# Substitutions in a nanobody against ribosomal protein bS20

The target is small ribosomal subunit protein bS20 from Bdellovibrionales.

Target sequence: MANHKSSVKRTRQTIKKQARNHVHKKEVGTFEKKLRAAISEKASDTALSLLKVFSKKINTAAQKGLFHQNKVARKVSRLAKQVNSLS

Starting nanobody, numbered sequentially along its chain: EVQLVESGGGLVRAGGSLRLSCAASLRTSDFDIIGFGWFRQDPGKEREFVAAIGWMTGRTSYPDSVKGRFTISKDNARNAVYLQMNNLKPEDTAVYYCAVRVLDERLIEFLLYWGQGTQVTVSS

Predicted starting complex, target first:
Amino acid sequence: MANHKSSVKRTRQTIKKQARNHVHKKEVGTFEKKLRAAISEKASDTALSLLKVFSKKINTAAQKGLFHQNKVARKVSRLAKQVNSLS
Amino acid sequence: EVQLVESGGGLVRAGGSLRLSCAASLRTSDFDIIGFGWFRQDPGKEREFVAAIGWMTGRTSYPDSVKGRFTISKDNARNAVYLQMNNLKPEDTAVYYCAVRVLDERLIEFLLYWGQGTQVTVSS
């Protein structure tokens, strides 16, 4: 059997990282939801503010490996086009 | 928390002009300004919308009662807005309030903050 003390330490560290990553992913998801709602309501200044924060949050998460960077870039680009069309 | 400091009120004769200023002080970087507005209130009445400006778009809005006489403008670097009031009438007499709408990035909530008000008095 593996060293129990060493295995417990690795399990605890993994749980802490997964919890932190879950918080970051949930935060990104919440901003995306609000951004899509602001776009639907055609609230231009609200949507622009949310796009700015969403882009910052999702790009930071991508740098930490939580999202694929190419998929992040495409999502940000698509949402930015939708926000810009509100003007 | 956001604090608003208004200035520029006073006494002016009908037909005259005043320029109100409002600066927002942001205590943390967790707030994103969405827009500013000016409101006014006569004694014993509800606050009346006067002007608004979108912080990123620069779009302005005015009710018919002030359209063509009042102009809202902004200075993003100073977190400030201004209300230029021309051709003032006795009916414009009121306490004028600045308001700012922000996004709290931490709570992911929209909040509205008000200034303390500045008196504008237009004499006949």
């Amino acid at each position: 059997m593996a060293n129990h003390k060493s295995s417990v330490k690795r399990t605890r560290q993994t749980i802490k990282k997964q919890a932190r990553n879950h918080v970051h992913k949930k935060e990104v998801g919440t901003f995306e939801k609000k951004l899509r709602a602001a776009i639907s309501e055609k609230a231009s200044d609200t949507a622009l503010s949310l796009l700015k924060v969403f882009s910052k949050k999702i790009n930071t998460a991508a740098q930490k490996g939580l999202f694929h960077q190419n998929k992040v870039a495409r999502k940000v680009s698509r949402l930015a086009k939708q926000v810009n069309s509100l003007s | 928390e956001v604090q608003l400091v208004e200035s520029g009120g006073g006494l002016v004769r009908a037909g005259g002009s005043l320029r109100l200023s409002c600066a927002a002080s942001l205590r943390t970087s967790d707030f994103d300004i969405i827009g500013f507005g000016w409101f006014r209130q006569d004694p014993g009445k509800e606050r009346e919308f006067v002007a608004a400006i979108g912080w990123m778009t620069g779009r302005t809005s005015y009710p018919d009662s002030v359209k063509g006489r009042f102009t809202i403008s902004k200075d993003n670097a100073r977190n400030a807005v201004y209300l230029q009031m021309n051709n003032l009438k006795p009916e414009d007499t009121a306490v004028y309030y600045c308001a700012v709408r922000v996004l709290d990035e931490r709570l992911i909530e929209f909040l509205l903050y008000w200034g303390q008000g500045t008196q504008v008095t237009v004499s006949s």

All structures and binding effects described here come from computation, and none has been measured.

Round 1. F110Y, in CDR3, is predicted to diminish binding. The original phenylalanine rests against target T46 and L50, whereas the tyrosine variant cannot be placed reliably on the target. The added hydroxyl may be costly to bury beside a leucine. The starting design remains the baseline.

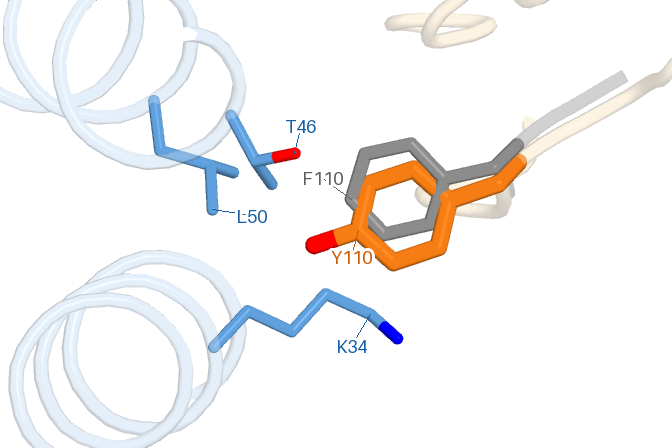
F110Y near target K34, T46 and L50, with the old side chain in gray, the new one in orange and target residues in blue. Each close-up shows one of several predicted models, with close polar atoms joined by dashes; the text goes by what most predictions agree on, which may be fewer bonds.

Round 2. M56L in CDR2 and L103I in CDR3 together are predicted to boost binding. Binder L56 keeps the methionine's contact with target L48, while I103 holds target L50 and adds S49. Binder D32 gains contact with target V53, and binder E105 forms a salt bridge with target K57. Against these gains, binder positions 55 to 57 lose their backbone hydrogen bonds to target D45, and D32 loses its hydrogen bond to S49. Better nonpolar fit may outweigh the losses, but neither substitution can be credited alone. Both enter the baseline.

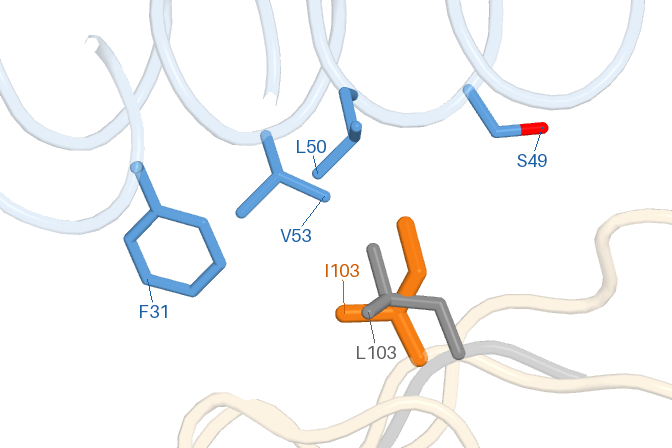
L103I with target F31, S49, L50 and V53.

Round 3. F110L is predicted to boost binding. The phenylalanine touches target K34, T46 and L50, and the leucine keeps only L50, so the contacts alone do not explain the gain. A smaller nonpolar side chain may sit more comfortably here than a ring. L110 is carried forward.

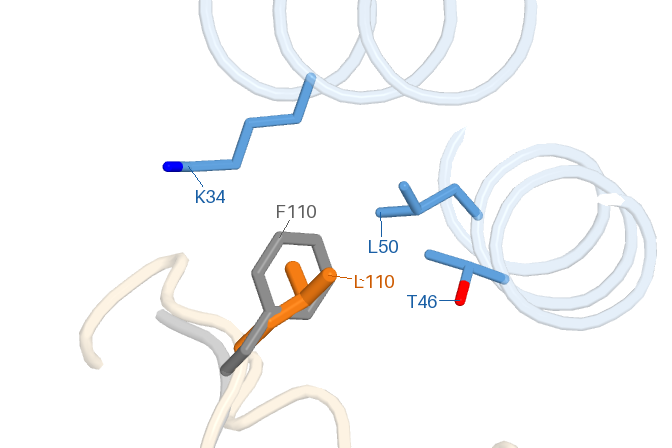
F110L beside target K34, T46 and L50.

Round 4. With L56F, the prediction is diminished binding. Both side chains lie against target L48 and S49. The phenylalanine variant restores the backbone hydrogen bonds from binder positions 55 to 57 to target D45, but binder L110 loses target L50. The ring may shift the nanobody toward CDR2 contacts at the expense of CDR3. The baseline keeps L56.

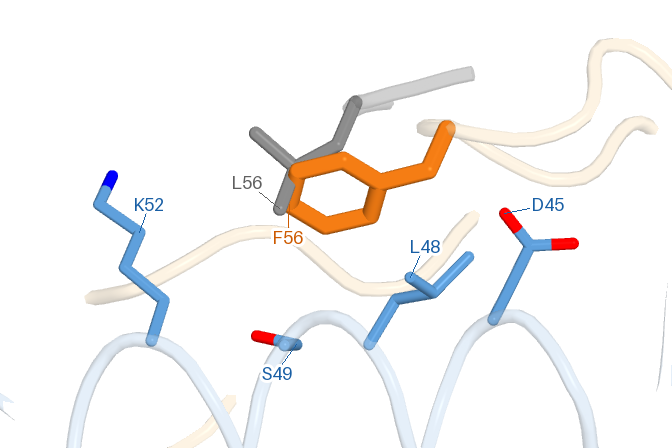
L56F with target D45, L48, S49 and K52.

Round 5. L110M leaves predicted binding about the same. Leucine sits against target L50, while methionine only grazes T46 and L50. The position appears to tolerate either nonaromatic hydrophobic side chain, even with a loose fit. L110 stays.

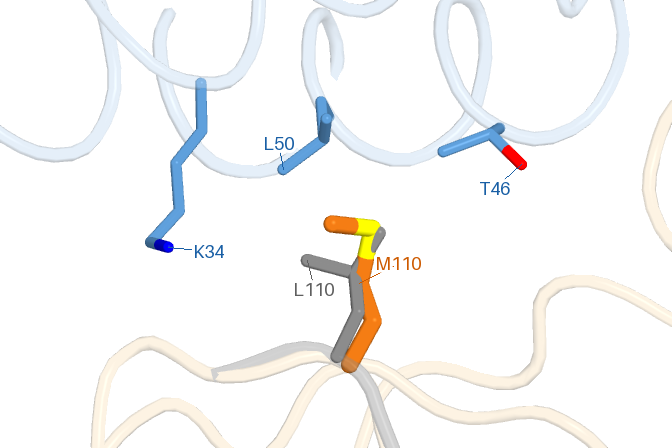
L110M near target K34, T46 and L50.

Round 6. T57S, in CDR2, is predicted to boost binding. Serine retains the threonine's hydrogen bond to target D45, and the backbone of binder I33 gains one to target S49. Removing a methyl group while keeping the hydroxyl may let the neighboring loops settle more closely against the helix. S57 joins the baseline.

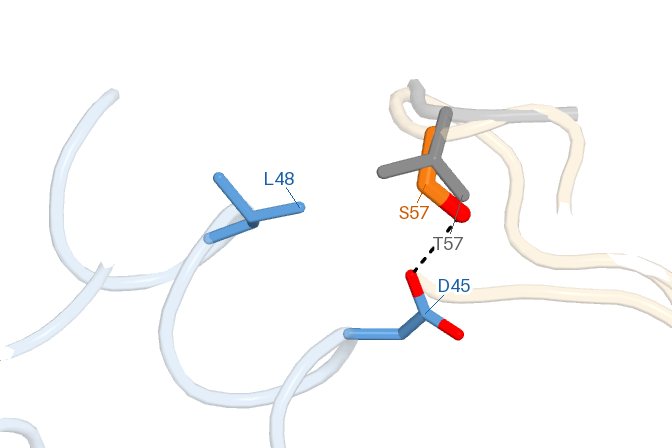
T57S with target D45 and L48.

Round 7. E105L, in CDR3, is predicted to diminish binding. The glutamate touches target V53 and forms salt bridges with target K56 and K57. Leucine keeps V53 and reaches target F31, but cannot pair with the lysines. Binder L56 picks up target S49, while binder I33 loses its hydrogen bond to that residue. The extra nonpolar contact apparently does not repay the lost polar interactions, and E105 is retained.

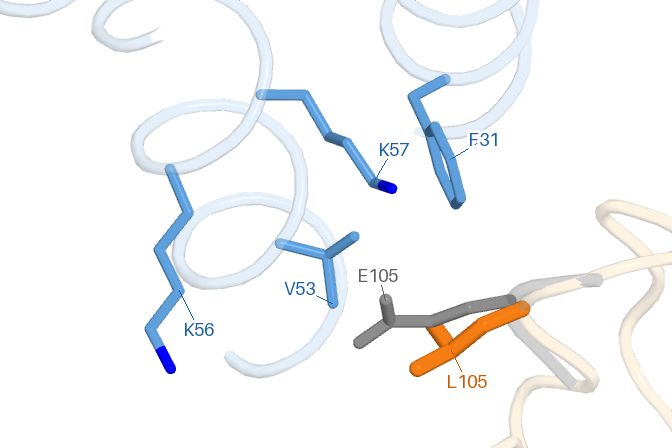
E105L among target F31, V53, K56 and K57.

Round 8. G54L, in CDR2, is predicted to diminish binding sharply. The glycine makes only glancing contact with target D45, and the leucine variant has no dependable bound arrangement. There may be no room for a large side chain, or the loop may need backbone angles that favor glycine. The baseline is unchanged.

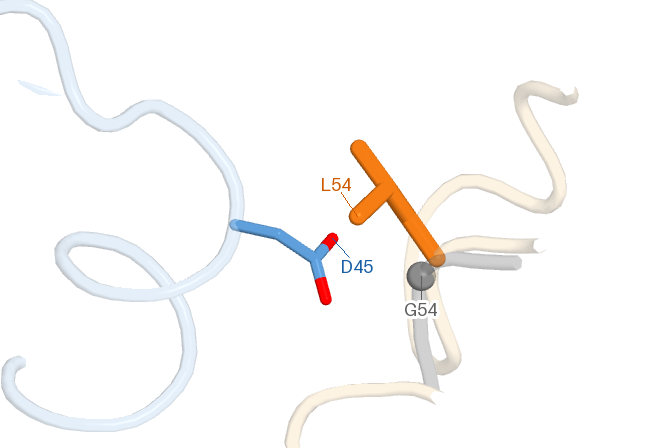
G54L next to target D45.

Round 9. The CDR1 pair D32N and I33N is predicted to diminish binding. Binder N32 still touches target V53 but lacks the aspartate's charge. Binder N33 only brushes target S49, where I33 made a backbone hydrogen bond. Because that bond comes from the main chain, its loss suggests that the loop has moved. Either substitution could be responsible, and neither is kept.

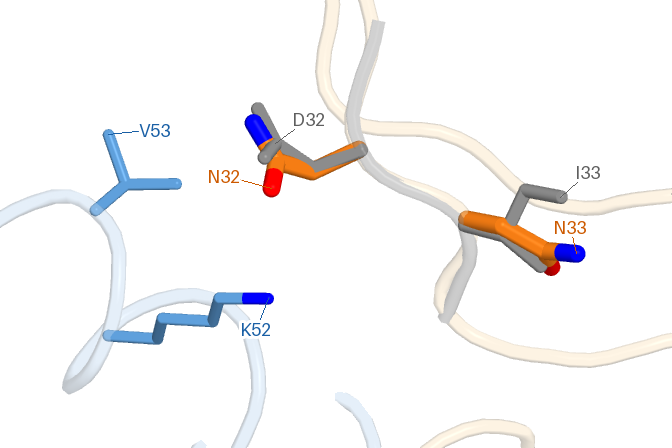
D32N and I33N with target K52 and V53.

Round 10. D32E has essentially no predicted effect on binding. The longer glutamate keeps the contact with target V53 and also reaches target K52, forming a salt bridge. An exposed ion pair can contribute little once the costs of displacing water and restraining flexible side chains are paid, which may be the case here. D32 stays in the baseline.

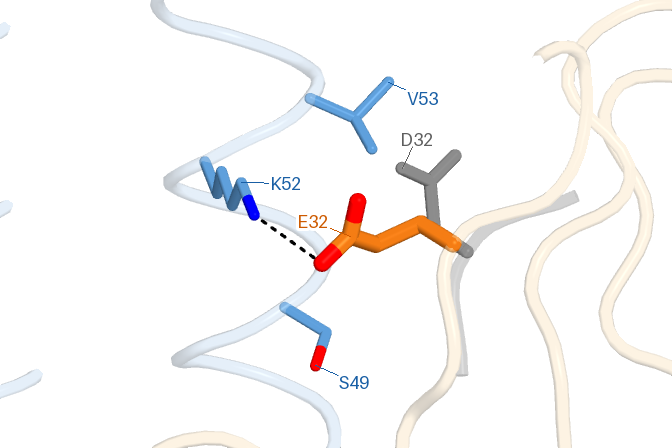
D32E with target S49, K52 and V53.

Round 11. For L111K, in CDR3, predicted binding holds roughly steady. Neither leucine nor lysine makes a persistent contact with the target, which is consistent with a position outside the interface. The substitution is not carried forward.

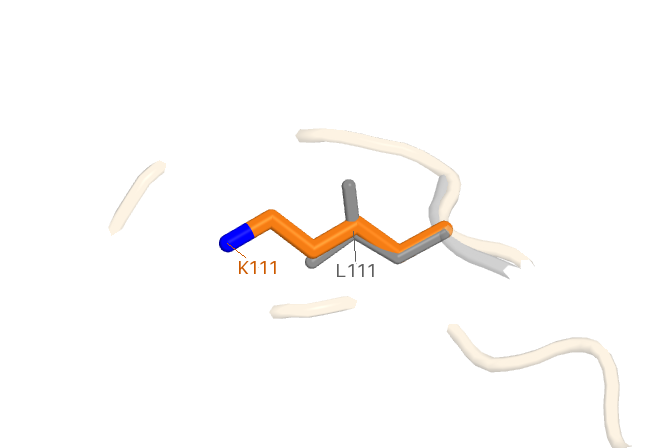
L111K, with no target residue close enough to be drawn.

Round 12. Combining I34L in CDR1 with L110F in CDR3 is predicted to diminish binding greatly. In the baseline, binder I34 lies against target D45, T46 and S49, and binder L110 against target L50. The variant's placement is too uncertain to assign new contacts. Round 3 already favored leucine over phenylalanine at 110, and altered branching at 34 may add to the problem, but their shares cannot be separated. Both are set aside.

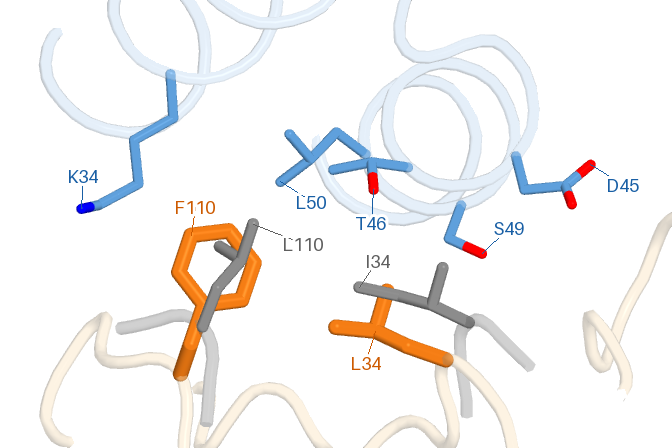
I34L and L110F with target K34, D45, T46, S49 and L50.

Round 13. D32F is predicted to diminish binding by a wide margin. The ring keeps the aspartate's contact with target V53 and adds target S49, but binder I33 loses its backbone hydrogen bond to S49. A bulky group may displace CDR1, and it also removes a negative charge near target K52. The baseline keeps D32.

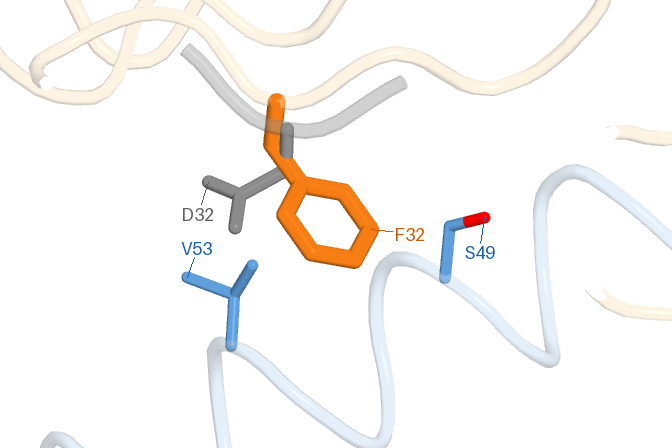
D32F against target S49 and V53.

Round 14. D32E and E105L together leave predicted binding about level with the baseline. Binder L105 touches target F31 and V53 and gives up the salt bridges to K56 and K57, while binder E32 gains one to target K52. Since E105L alone was unfavorable in round 7, E32 appears to compensate, despite offering nothing by itself in round 10. Its salt bridge may matter more once the others are gone. The pair is not adopted.

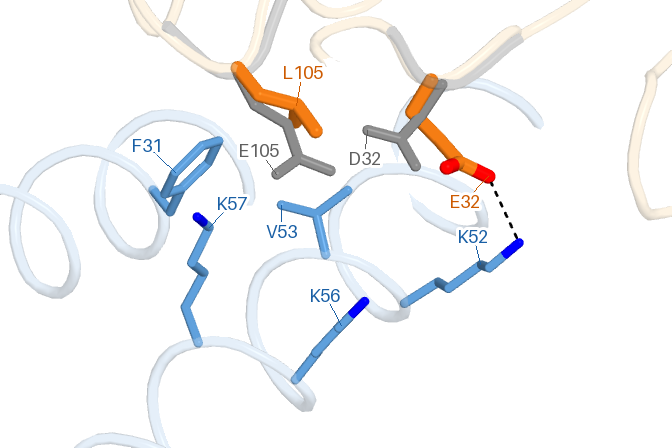
E105L and D32E with target F31, K52, V53, K56 and K57.

Round 15. D32I is predicted to diminish binding. Isoleucine touches target V53 just as aspartate does, but binder I34 loses contact with target S49. Together with the glutamate and phenylalanine results, this suggests that an acid suits this lysine-rich stretch of helix better than a hydrophobic group. D32 remains.

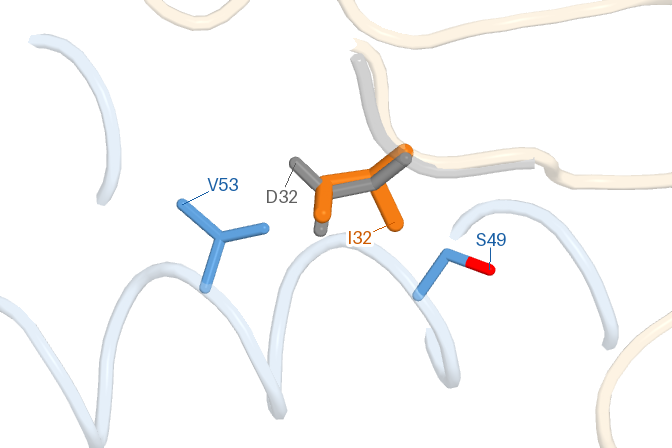
D32I near target S49 and V53.

Round 16. E105L with L111K is predicted to diminish binding substantially. Binder L105 again trades the salt bridges with target K56 and K57 for contact with F31, and binder K111 has no lasting target contact. In CDR1, D32 loses target V53 and I33 loses its hydrogen bond to S49, although binder L56 and L110 gain target S49 and T46, respectively. The decline exceeds that of E105L alone, even though L111K alone was neutral. Removing an acid while adding a base may be especially costly against a positively charged target. Neither substitution is kept.

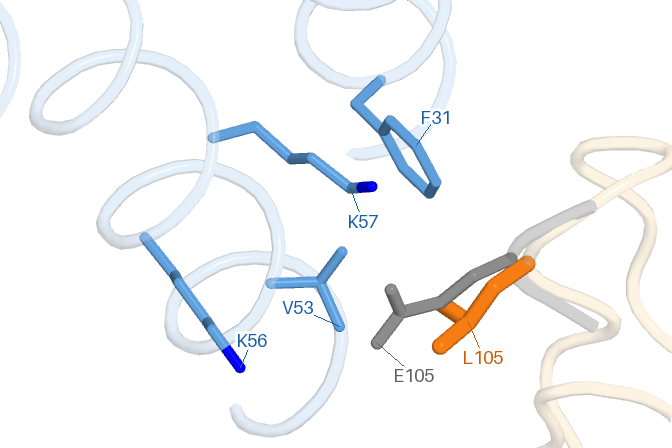
E105L with target F31, V53, K56 and K57.

Round 17. For S57D, the prediction is strongly diminished binding. Serine hydrogen-bonds to target D45, whereas the aspartate variant yields no trustworthy model of the complex. Replacing a hydroxyl with a carboxylate probably removes the donor and puts two negative charges close together. S57 is retained.

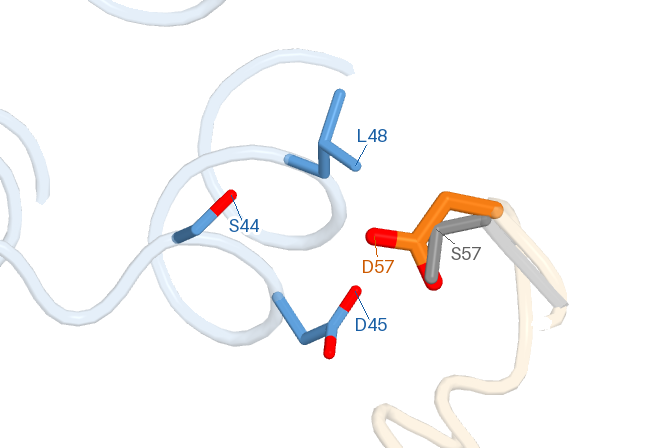
S57D laid onto the earlier design's pose, with target S44, D45 and L48.

Round 18. I34Y is predicted to diminish binding markedly. Tyrosine keeps the isoleucine's contacts with target T46 and S49 but loses D45. Binder L56 gains contact with S49, while binder I33 loses its backbone hydrogen bond there. The large ring probably disturbs the close fit of CDR1 against the helix. The baseline keeps I34.

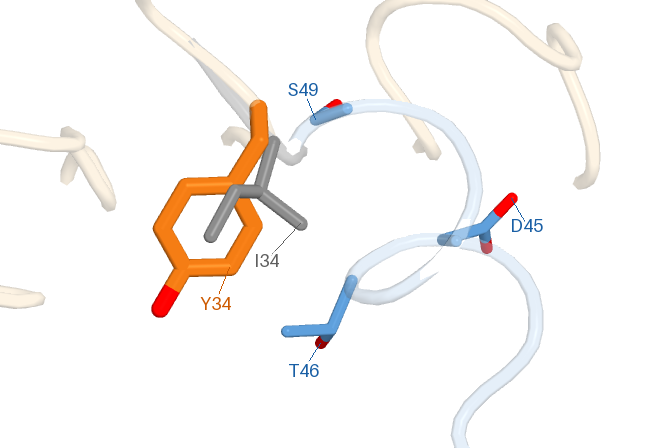
I34Y with target D45, T46 and S49.

The best design overall is the baseline set in round 6, carrying M56L, T57S, L103I and F110L. It is predicted to bind far better than the starting nanobody, and its interface is modelled with confidence.

Final sequence: EVQLVESGGGLVRAGGSLRLSCAASLRTSDFDIIGFGWFRQDPGKEREFVAAIGWLSGRTSYPDSVKGRFTISKDNARNAVYLQMNNLKPEDTAVYYCAVRVIDERLIELLLYWGQGTQVTVSS

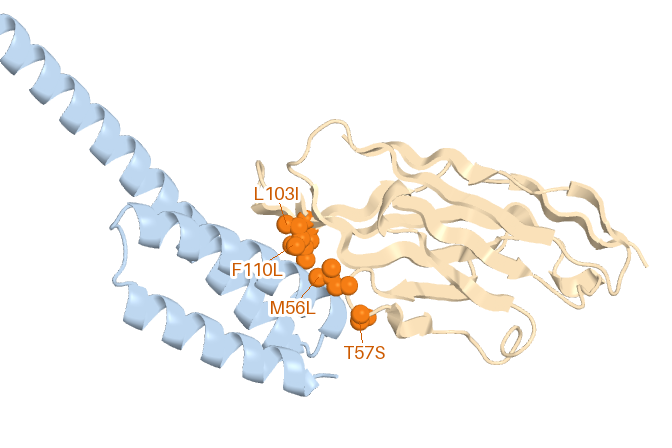
The whole final complex, with the target in pale blue, the binder in pale orange and side chains that differ from the start as orange spheres.

Against this target, the predictions favor aliphatic side chains along the helix running from S44 to K57. Binder I34 covers target D45, T46 and S49, binder L56 meets L48 and K52, and binder I103 and L110 share L50, with methionine also tolerated at 110. Binder I108, never varied, contacts E27, T30, F31 and K34 on the neighboring target helix.

The favored polar groups match the local charge. Target D45 takes a small hydroxyl at binder position 57 and a salt bridge from binder R59, another untested residue, which also hydrogen-bonds to target S44. The target's K52, K56 and K57 favor acids nearby: aspartate or glutamate at binder position 32 and glutamate at 105. The backbone hydrogen bond from binder I33 to target S49 seems worth preserving, since several variants with weaker predicted binding lose it.

The predictions argue against aromatic rings at binder positions 32, 34, 56 and 110, leucine in place of G54, an acid at 57 facing target D45, and removing the acid at 32 or 105 without compensation.